# Designing a minibinder against a nicotinamide-nucleotide amidohydrolase family protein

The target is a nicotinamide-nucleotide amidohydrolase family protein from Actinomycetota. The site comprises its N-terminal residues and first helix, a helix near its C-terminus, and a neighbouring strand and loop.

Target sequence: MPTTAHARLIVEHLKERGETVAVAESLTAGGVGHALTTIPGASSIFLGGVISYTSDVKVNFLGVSQKTIDQYSVVSEEVANEMAAGALAKFGSTWAIATTGIAGPGDYMGIREGTVWIAIKGPISQTLHLQLDSGREGVRTGAISSAIGNFARILSAREKGSSQ

Starting minibinder, 85 residues: DVLEFLNNKDRWKEPGAIPELFDYIIQEAVDFGFSEEDAEEVGREYAADLRKIMEAQGKSEEEIEEKIEEFLKELVEKAAEAHNR

Backbone model:
Amino acid sequence: MPTTAHARLIVEHLKERGETVAVAESLTAGGVGHALTTIPGASSIFLGGVISYTSDVKVNFLGVSQKTIDQYSVVSEEVANEMAAGALAKFGSTWAIATTGIAGPGDYMGIREGTVWIAIKGPISQTLHLQLDSGREGVRTGAISSAIGNFARILSAREKGSSQ
Amino acid sequence: DVLEFLNNKDRWKEPGAIPELFDYIIQEAVDFGFSEEDAEEVGREYAADLRKIMEAQGKSEEEIEEKIEEFLKELVEKAAEAHNR
Repeated sequence: MPTTAHARLIVEHLKERGETVAVAESLTAGGVGHALTTIPGASSIFLGGVISYTSDVKVNFLGVSQKTIDQYSVVSEEVANEMAAGALAKFGSTWAIATTGIAGPGDYMGIREGTVWIAIKGPISQTLHLQLDSGREGVRTGAISSAIGNFARILSAREKGSSQ
Repeated sequence: DVLEFLNNKDRWKEPGAIPELFDYIIQEAVDFGFSEEDAEEVGREYAADLRKIMEAQGKSEEEIEEKIEEFLKELVEKAAEAHNR
């Protein structure tokens, strides 16, 4: 259930503050970036991202610690946070959104299929844990929509709290 | 939180899940300040999720269609009211 309306709000809020976002995607494979770039004018706020589909790419391009992967699994809050931090550092963005998870079919390394971790980092930081039971494409789609919807919520809540 | 609710299927099984979810979605659209056009788009996207939940609850296709139509109408009306204020 990703919506163009949520992505439009994100672009509007970021443009108003002169802020930018980058992505570090795994299971979503560019879908978060695609949702943002559907909006005309996204080039002013979306810097780009890394599709870190393998552990080696997470380590080499985003600076995720191999020790963190070994200790917590490639699908974990800890790895999602390091992926987001890596994107912030690599792109110099105000915000970063990271996604990692098991789309299925089947479990991976003892992690149940449908397990997703999302990390949003920036002026406000948040992680999200999802357990989706919607098949491979449903898990990928749900992860994308959750990342976009929760980022939109963070930005909208900040504006309401700062109404002057 | 709408996205937390939709992403936790264990919450779908309880009585009252659908009314609670309607309230979450409508409040979100009001809080975001969606225009009528954006609210209609958001409503159509959520309708697919709502259908899945009602099917899992064993509701008839006729009841599902009625509930979705009621939801979409209320969503658009509430969002339009909030947007114009």

All structures and binding effects described here are computed, not measured. Each mutant is built on and compared with the working design, the best so far. Mutations always refer to the binder.

## 1. L3N, K9A, E45M, Y46F

What happens when mutations in helices 1, 2 and 4 come together?

Result: The mutant ranks worse and is dropped. In the starting design, Leu3 rests against target Met1, Ser146 and Asn150, Lys9 forms a salt bridge with target Asp133, and Glu45 and Tyr46 cover the target's N-terminus. The mutant has no reliable bound structure. Losing a nonpolar contact or a charge pair could matter, but no mutation can be singled out.

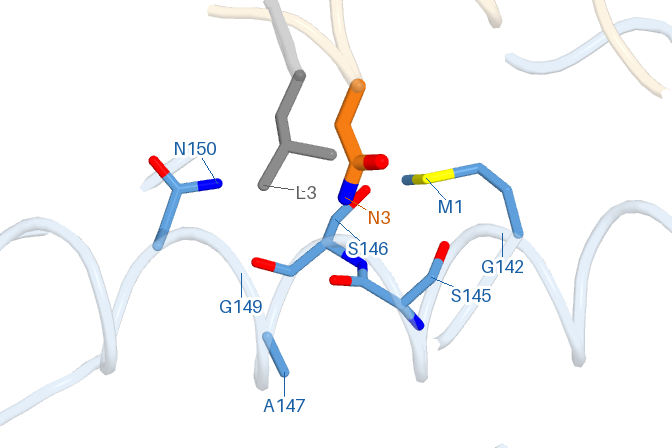
L3N overlaid on the earlier pose, with the old side chain gray, the new one orange, and target residues including Met1, Ser146 and Asn150 blue. Each close-up shows one of several predicted models, with close polar atoms joined by dashes; the text follows the consensus of the predictions, so the two can differ.

## 2. D1G, E41F

How does the binder fare with glycine at its N-terminus and phenylalanine in helix 4?

Result: Predicted affinity decreases, and neither mutation is kept. Binder Asp1 pairs with target Arg153, and binder Glu41 hydrogen-bonds to target Thr4. Neither replacement has a side chain capable of those interactions, though the mutant's actual placement is uncertain.

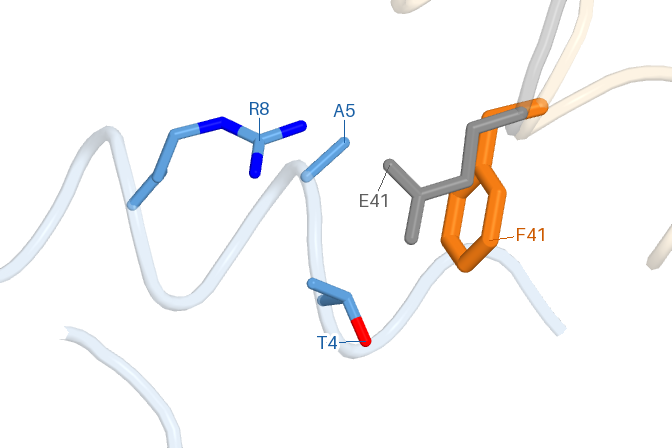
E41F beside target Thr4, Ala5 and Arg8.

## 3. D1Q

What if the first residue carries a neutral amide?

Result: The ranking is about the same, so the starting design stays. Gln1 finds no steady partner in place of the salt bridge to target Arg153. The binder's Asp31 also loses its salt bridge to target Lys160, and its Glu41 the bond to target Thr4. These polar links appear to contribute little.

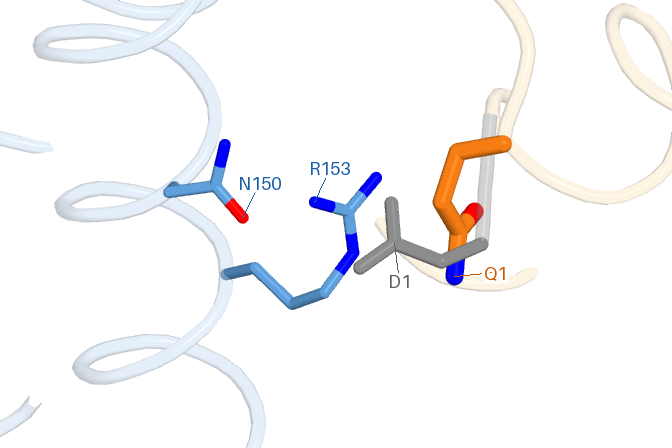
D1Q near target Asn150 and Arg153.

## 4. D1E, F34I

What follows from a longer acid at position 1 and isoleucine in the loop after helix 3?

Result: The modelled interaction gets weaker, and the pair is discarded. Binder Phe34 lies against Ala5, His6 and Leu9 on the target's first helix. The new contacts are unresolved. Since position 1 tolerates glutamine, the likelier cause is exchanging a flat ring for a smaller, branched side chain, but this mutant does not isolate it.

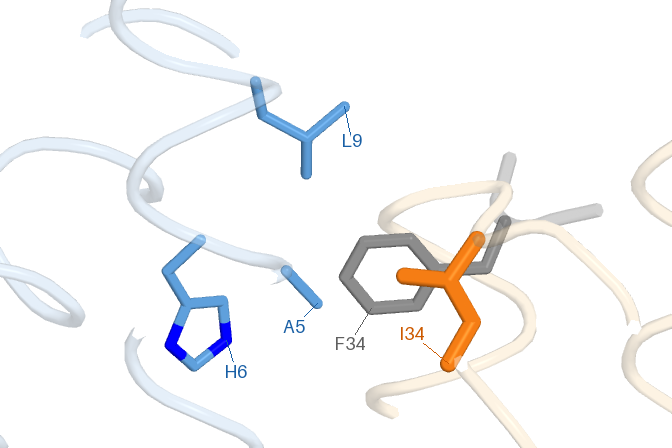
F34I with target Ala5, His6 and Leu9.

## 5. F32D, F34Y

How does the design respond when two nearby phenylalanines become more polar?

Result: This mutant is expected to be a weaker binder and is set aside. Phe32, in binder helix 3, spans two target helices, touching His6 and Leu9 on one and Ala152, Arg153 and Ser156 on the other. Aspartate would put a small, charged group in that partly nonpolar space. Tyrosine's hydroxyl may also interfere, and no dependable pose is available to check either idea.

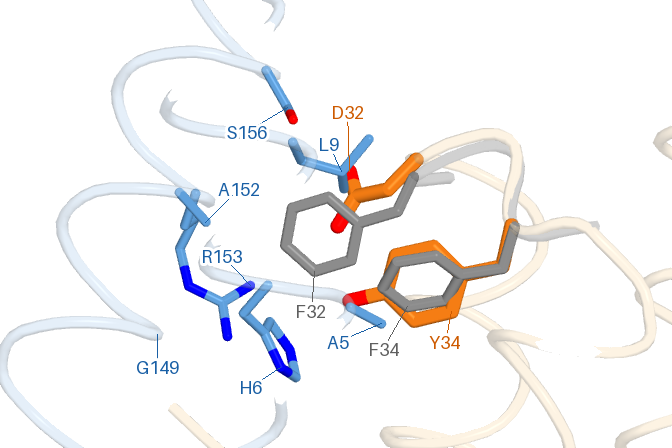
F32D and F34Y overlaid on the earlier pose, near target Ala5, His6, Leu9, Ala152 and Arg153.

## 6. D1Y

What does an aromatic first residue do?

Result: Predicted affinity is essentially unchanged, and the mutation is not adopted. The salt bridge to target Arg153 disappears again, and Tyr1 makes no lasting contact. Nearby, binder Val2 meets target Met1, while binder Leu3 trades target Ser146 for Leu132. As with D1Q, the acidic side chain seems dispensable.

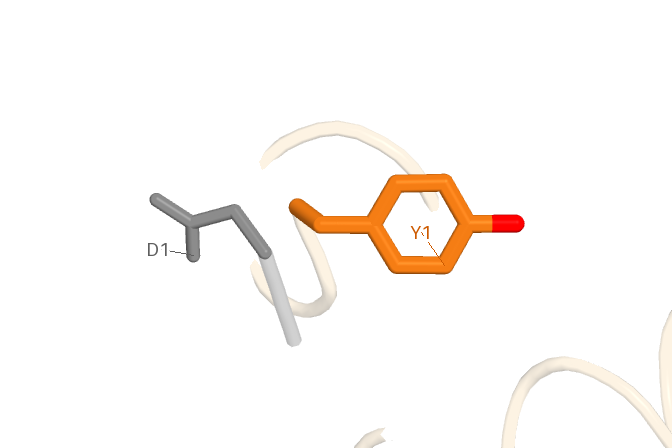
D1Y with the old binder overlaid on the new pose and no target residue close enough to draw.

## 7. E41H, E45Q

What is the effect of replacing two acids in helix 4?

Result: The pair is predicted to destabilize the complex and is not kept. Binder Glu41 bonds to target Thr4, and binder Glu45 lies against target Pro2 and Thr3. Acids generally suit the start of a helix, where backbone NH groups are exposed. That may explain the loss, although the mutant cannot be placed with confidence.

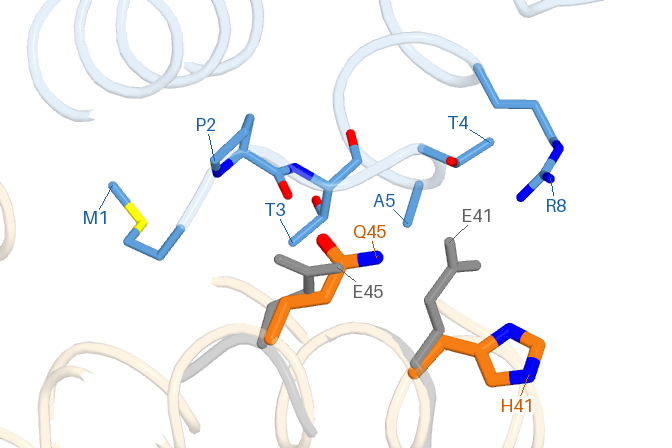
E41H and E45Q overlaid on the earlier pose, beside target Met1 through Ala5 and Arg8.

## 8. D31E

What if an acid in helix 3 grows by one carbon?

Result: The modelled interaction holds about level, so Asp31 stays. That residue makes a backbone hydrogen bond and a salt bridge with target Lys160, whereas Glu31 only grazes it. This contact probably supplies little of the predicted affinity.

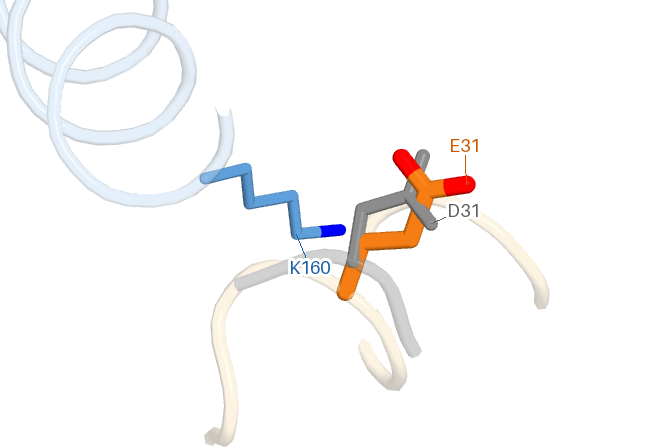
D31E next to target Lys160.

## 9. F34D

How does aspartate fare in the loop after helix 3?

Result: Predicted affinity decreases, and Phe34 is retained. Its ring covers target Ala5, His6 and Leu9, while the mutant yields no trustworthy pose. This single mutation shows that the position matters, plausibly because a carboxylate is costly to bury and covers little of this largely nonpolar patch.

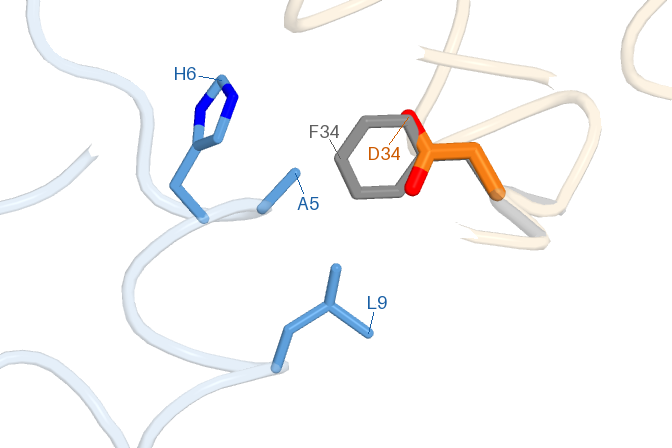
F34D overlaid on the earlier pose, with target Ala5, His6 and Leu9.

## 10. V2R, E14D, D31E, R44E

What comes of two charge changes combined with two swaps between acids?

Result: The combination ranks worse and is dropped. Of the original residues, only Asp31 steadily contacts the target, at Lys160, and D31E alone makes little difference. The other mutations may affect folding or overall electrostatics, but the new pose is uncertain and the contacts offer no explanation.

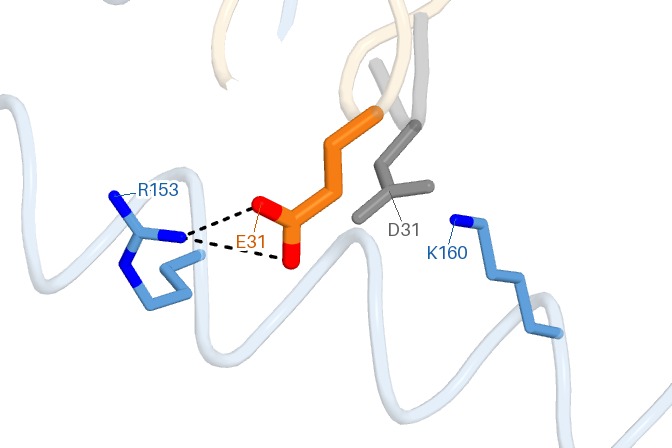
D31E near target Arg153 and Lys160.

## 11. F32W

What does a larger aromatic ring do in helix 3?

Result: The modelled interaction gets weaker, so the starting design remains the working design. Binder Phe32 nestles among target His6, Leu9, Ala152, Arg153 and Ser156. With tryptophan, no convincing bound arrangement emerges. Aromatic character alone is evidently insufficient, and the space may be too tight for an indole.

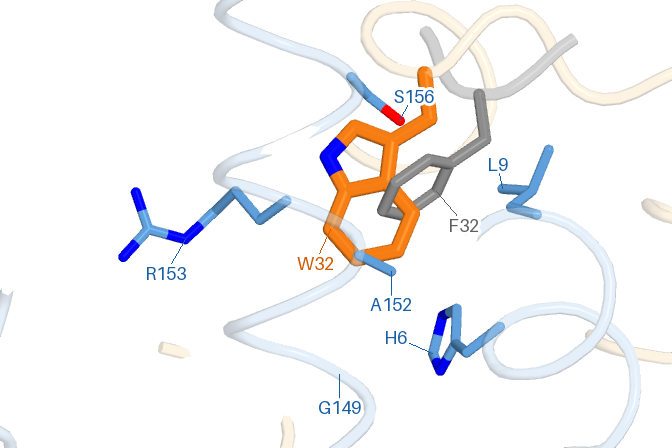
F32W among target His6, Leu9, Ala152, Arg153 and Ser156.

## 12. K9S, I53V

What happens with shorter side chains in helices 2 and 4?

Result: Predicted affinity increases, and this becomes the working design. Ser9 replaces lysine's salt bridge to target Asp133 with a hydrogen bond and keeps the bond to that residue's backbone. Binder Ser9 and Asn7 both gain backbone-to-backbone bonds with target Gln131, and binder Glu28 bonds to target His6, while the binder's Phe34 and Asp38 lose some packing.

A small serine may let the binder approach the target strand more closely. Val53, like Ile53, has no steady target contact, but its contribution cannot be separated.

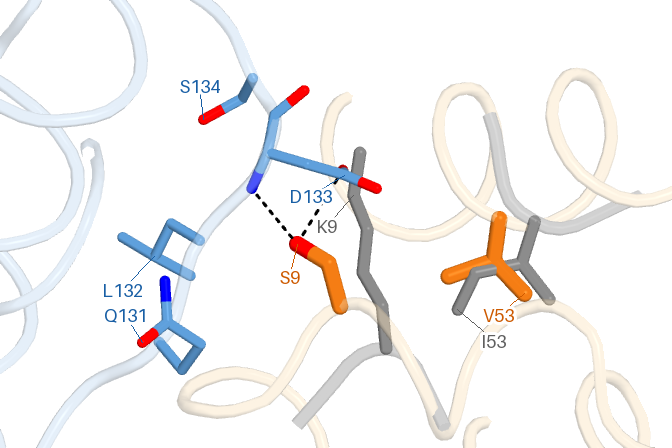
K9S and I53V, with target Gln131, Leu132, Asp133 and Ser134.

## 13. S9K, E28D, V42E, K59Y

What if lysine returns to position 9 alongside mutations in helix 3, helix 4 and a loop?

Result: The set is predicted to stabilize the complex, and all four are carried forward. Lys9 only brushes target Asp133 and Ser134, giving up serine's hydrogen bonds. Asp28 keeps the bond to target His6, Glu42 lies against target Pro2 as valine does, and position 59 still has no steady target contact. Binder Phe34 regains target His6, and helix 1 rearranges its contacts with target Leu130 and Leu132. No single cause stands out, but the Ser9 bonds seem unnecessary in this combination.

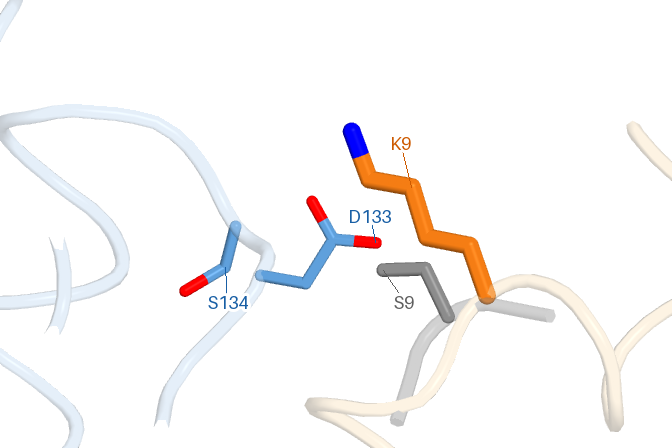
S9K near target Asp133 and Ser134, with the old binder overlaid on the new pose.

## 14. N7Y, D28V, F34M, E42Q

How do four mutations spread from helix 1 to helix 4 affect the design?

Result: The mutant ranks far worse and is discarded. In the working design, Asn7 touches target Leu132, Asp28 bonds to target His6, Phe34 covers the target's first helix, and Glu42 meets target Pro2. Valine cannot make that side-chain bond, and methionine lacks a flat ring. Several contacts may fail together, though the mutant's pose is too uncertain to tell.

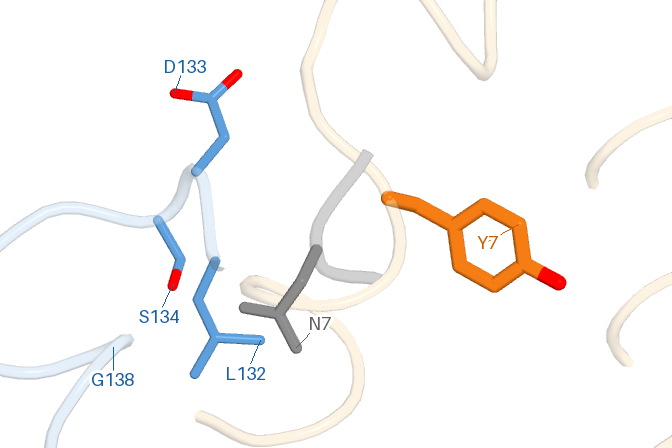
N7Y overlaid on the earlier pose, beside target Leu132, Asp133, Ser134 and Gly138.

## 15. Y24L

What does leucine in place of tyrosine do in helix 3?

Result: The mutant is expected to be a stronger binder and becomes the working design. Neither residue steadily touches the target, so direct contacts do not explain the gain. Leucine favors helices and might steady the one carrying binder Asp28 and Phe32.

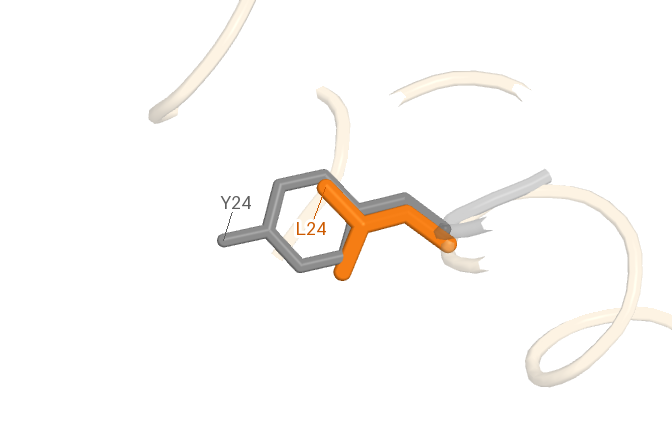
Y24L, with no target residue near enough to draw.

## 16. N7F, W12D

What follows from adding an aromatic residue to helix 1 and removing one from helix 2?

Result: Predicted affinity decreases sharply, and neither mutation is kept. Binder Asn7 touches target Leu132 and hydrogen-bonds to the backbone of Gln131 and Asp133. Phe7 spreads over target Met1, Leu132, Ser134, Gly138 and Gly142 and makes a backbone bond with Asp133, but the Gln131 bond is gone. Binder Leu3 shifts from target Leu130 and Leu132 to Ser145 and Ser146, probably poorer partners for a nonpolar side chain.

Position 12 has no steady target contact in either form, yet losing tryptophan could harm the binder's fold. Either mutation may be responsible.

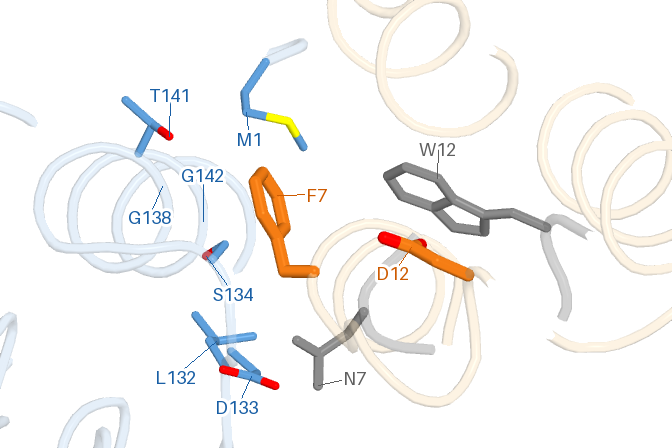
N7F and W12D, with target residues including Met1, Leu132, Asp133 and Ser134.

## The final design

The best design is mutant 15, which differs from the start by Y24L, E28D, V42E, I53V and K59Y. It ranks far better than the starting design, and its interface is predicted with confidence.

Final sequence: DVLEFLNNKDRWKEPGAIPELFDLIIQDAVDFGFSEEDAEEEGREYAADLRKVMEAQGYSEEEIEEKIEEFLKELVEKAAEAHNR

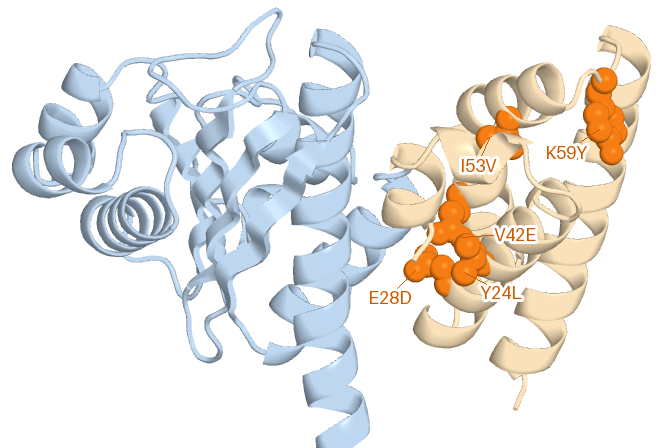
The final complex, with the target pale blue, the binder pale orange, and side chains that differ from the start as orange spheres.

## What this target wants from a binder

The predictions favor phenylalanine at binder positions 32 and 34, the first between the target's two helices and the second over its Ala5, His6 and Leu9. Single mutations support both choices. At the target strand, the favored design sets Leu3 against Leu130 and Leu132 and uses the small, polar Asn7 to bond with the backbone of Gln131 and Asp133.

Binder acids surround these contacts. Asp28 meets target His6 and Arg153, Asp38 and Glu41 pair with target Arg8, and Glu42, Glu45 and Asp49 join Tyr46 around the target's N-terminus. Support for these and the strand contacts comes only from modelled structures and combined mutations. Away from the interface, leucine is preferred to tyrosine at binder position 24, while the single swaps at positions 1 and 31 change little.

The predictions argue against tryptophan at 32 and aspartate at 34 and, less certainly, against aromatic residues at 7, the loss of binder Trp12, and removing the acids of helix 4.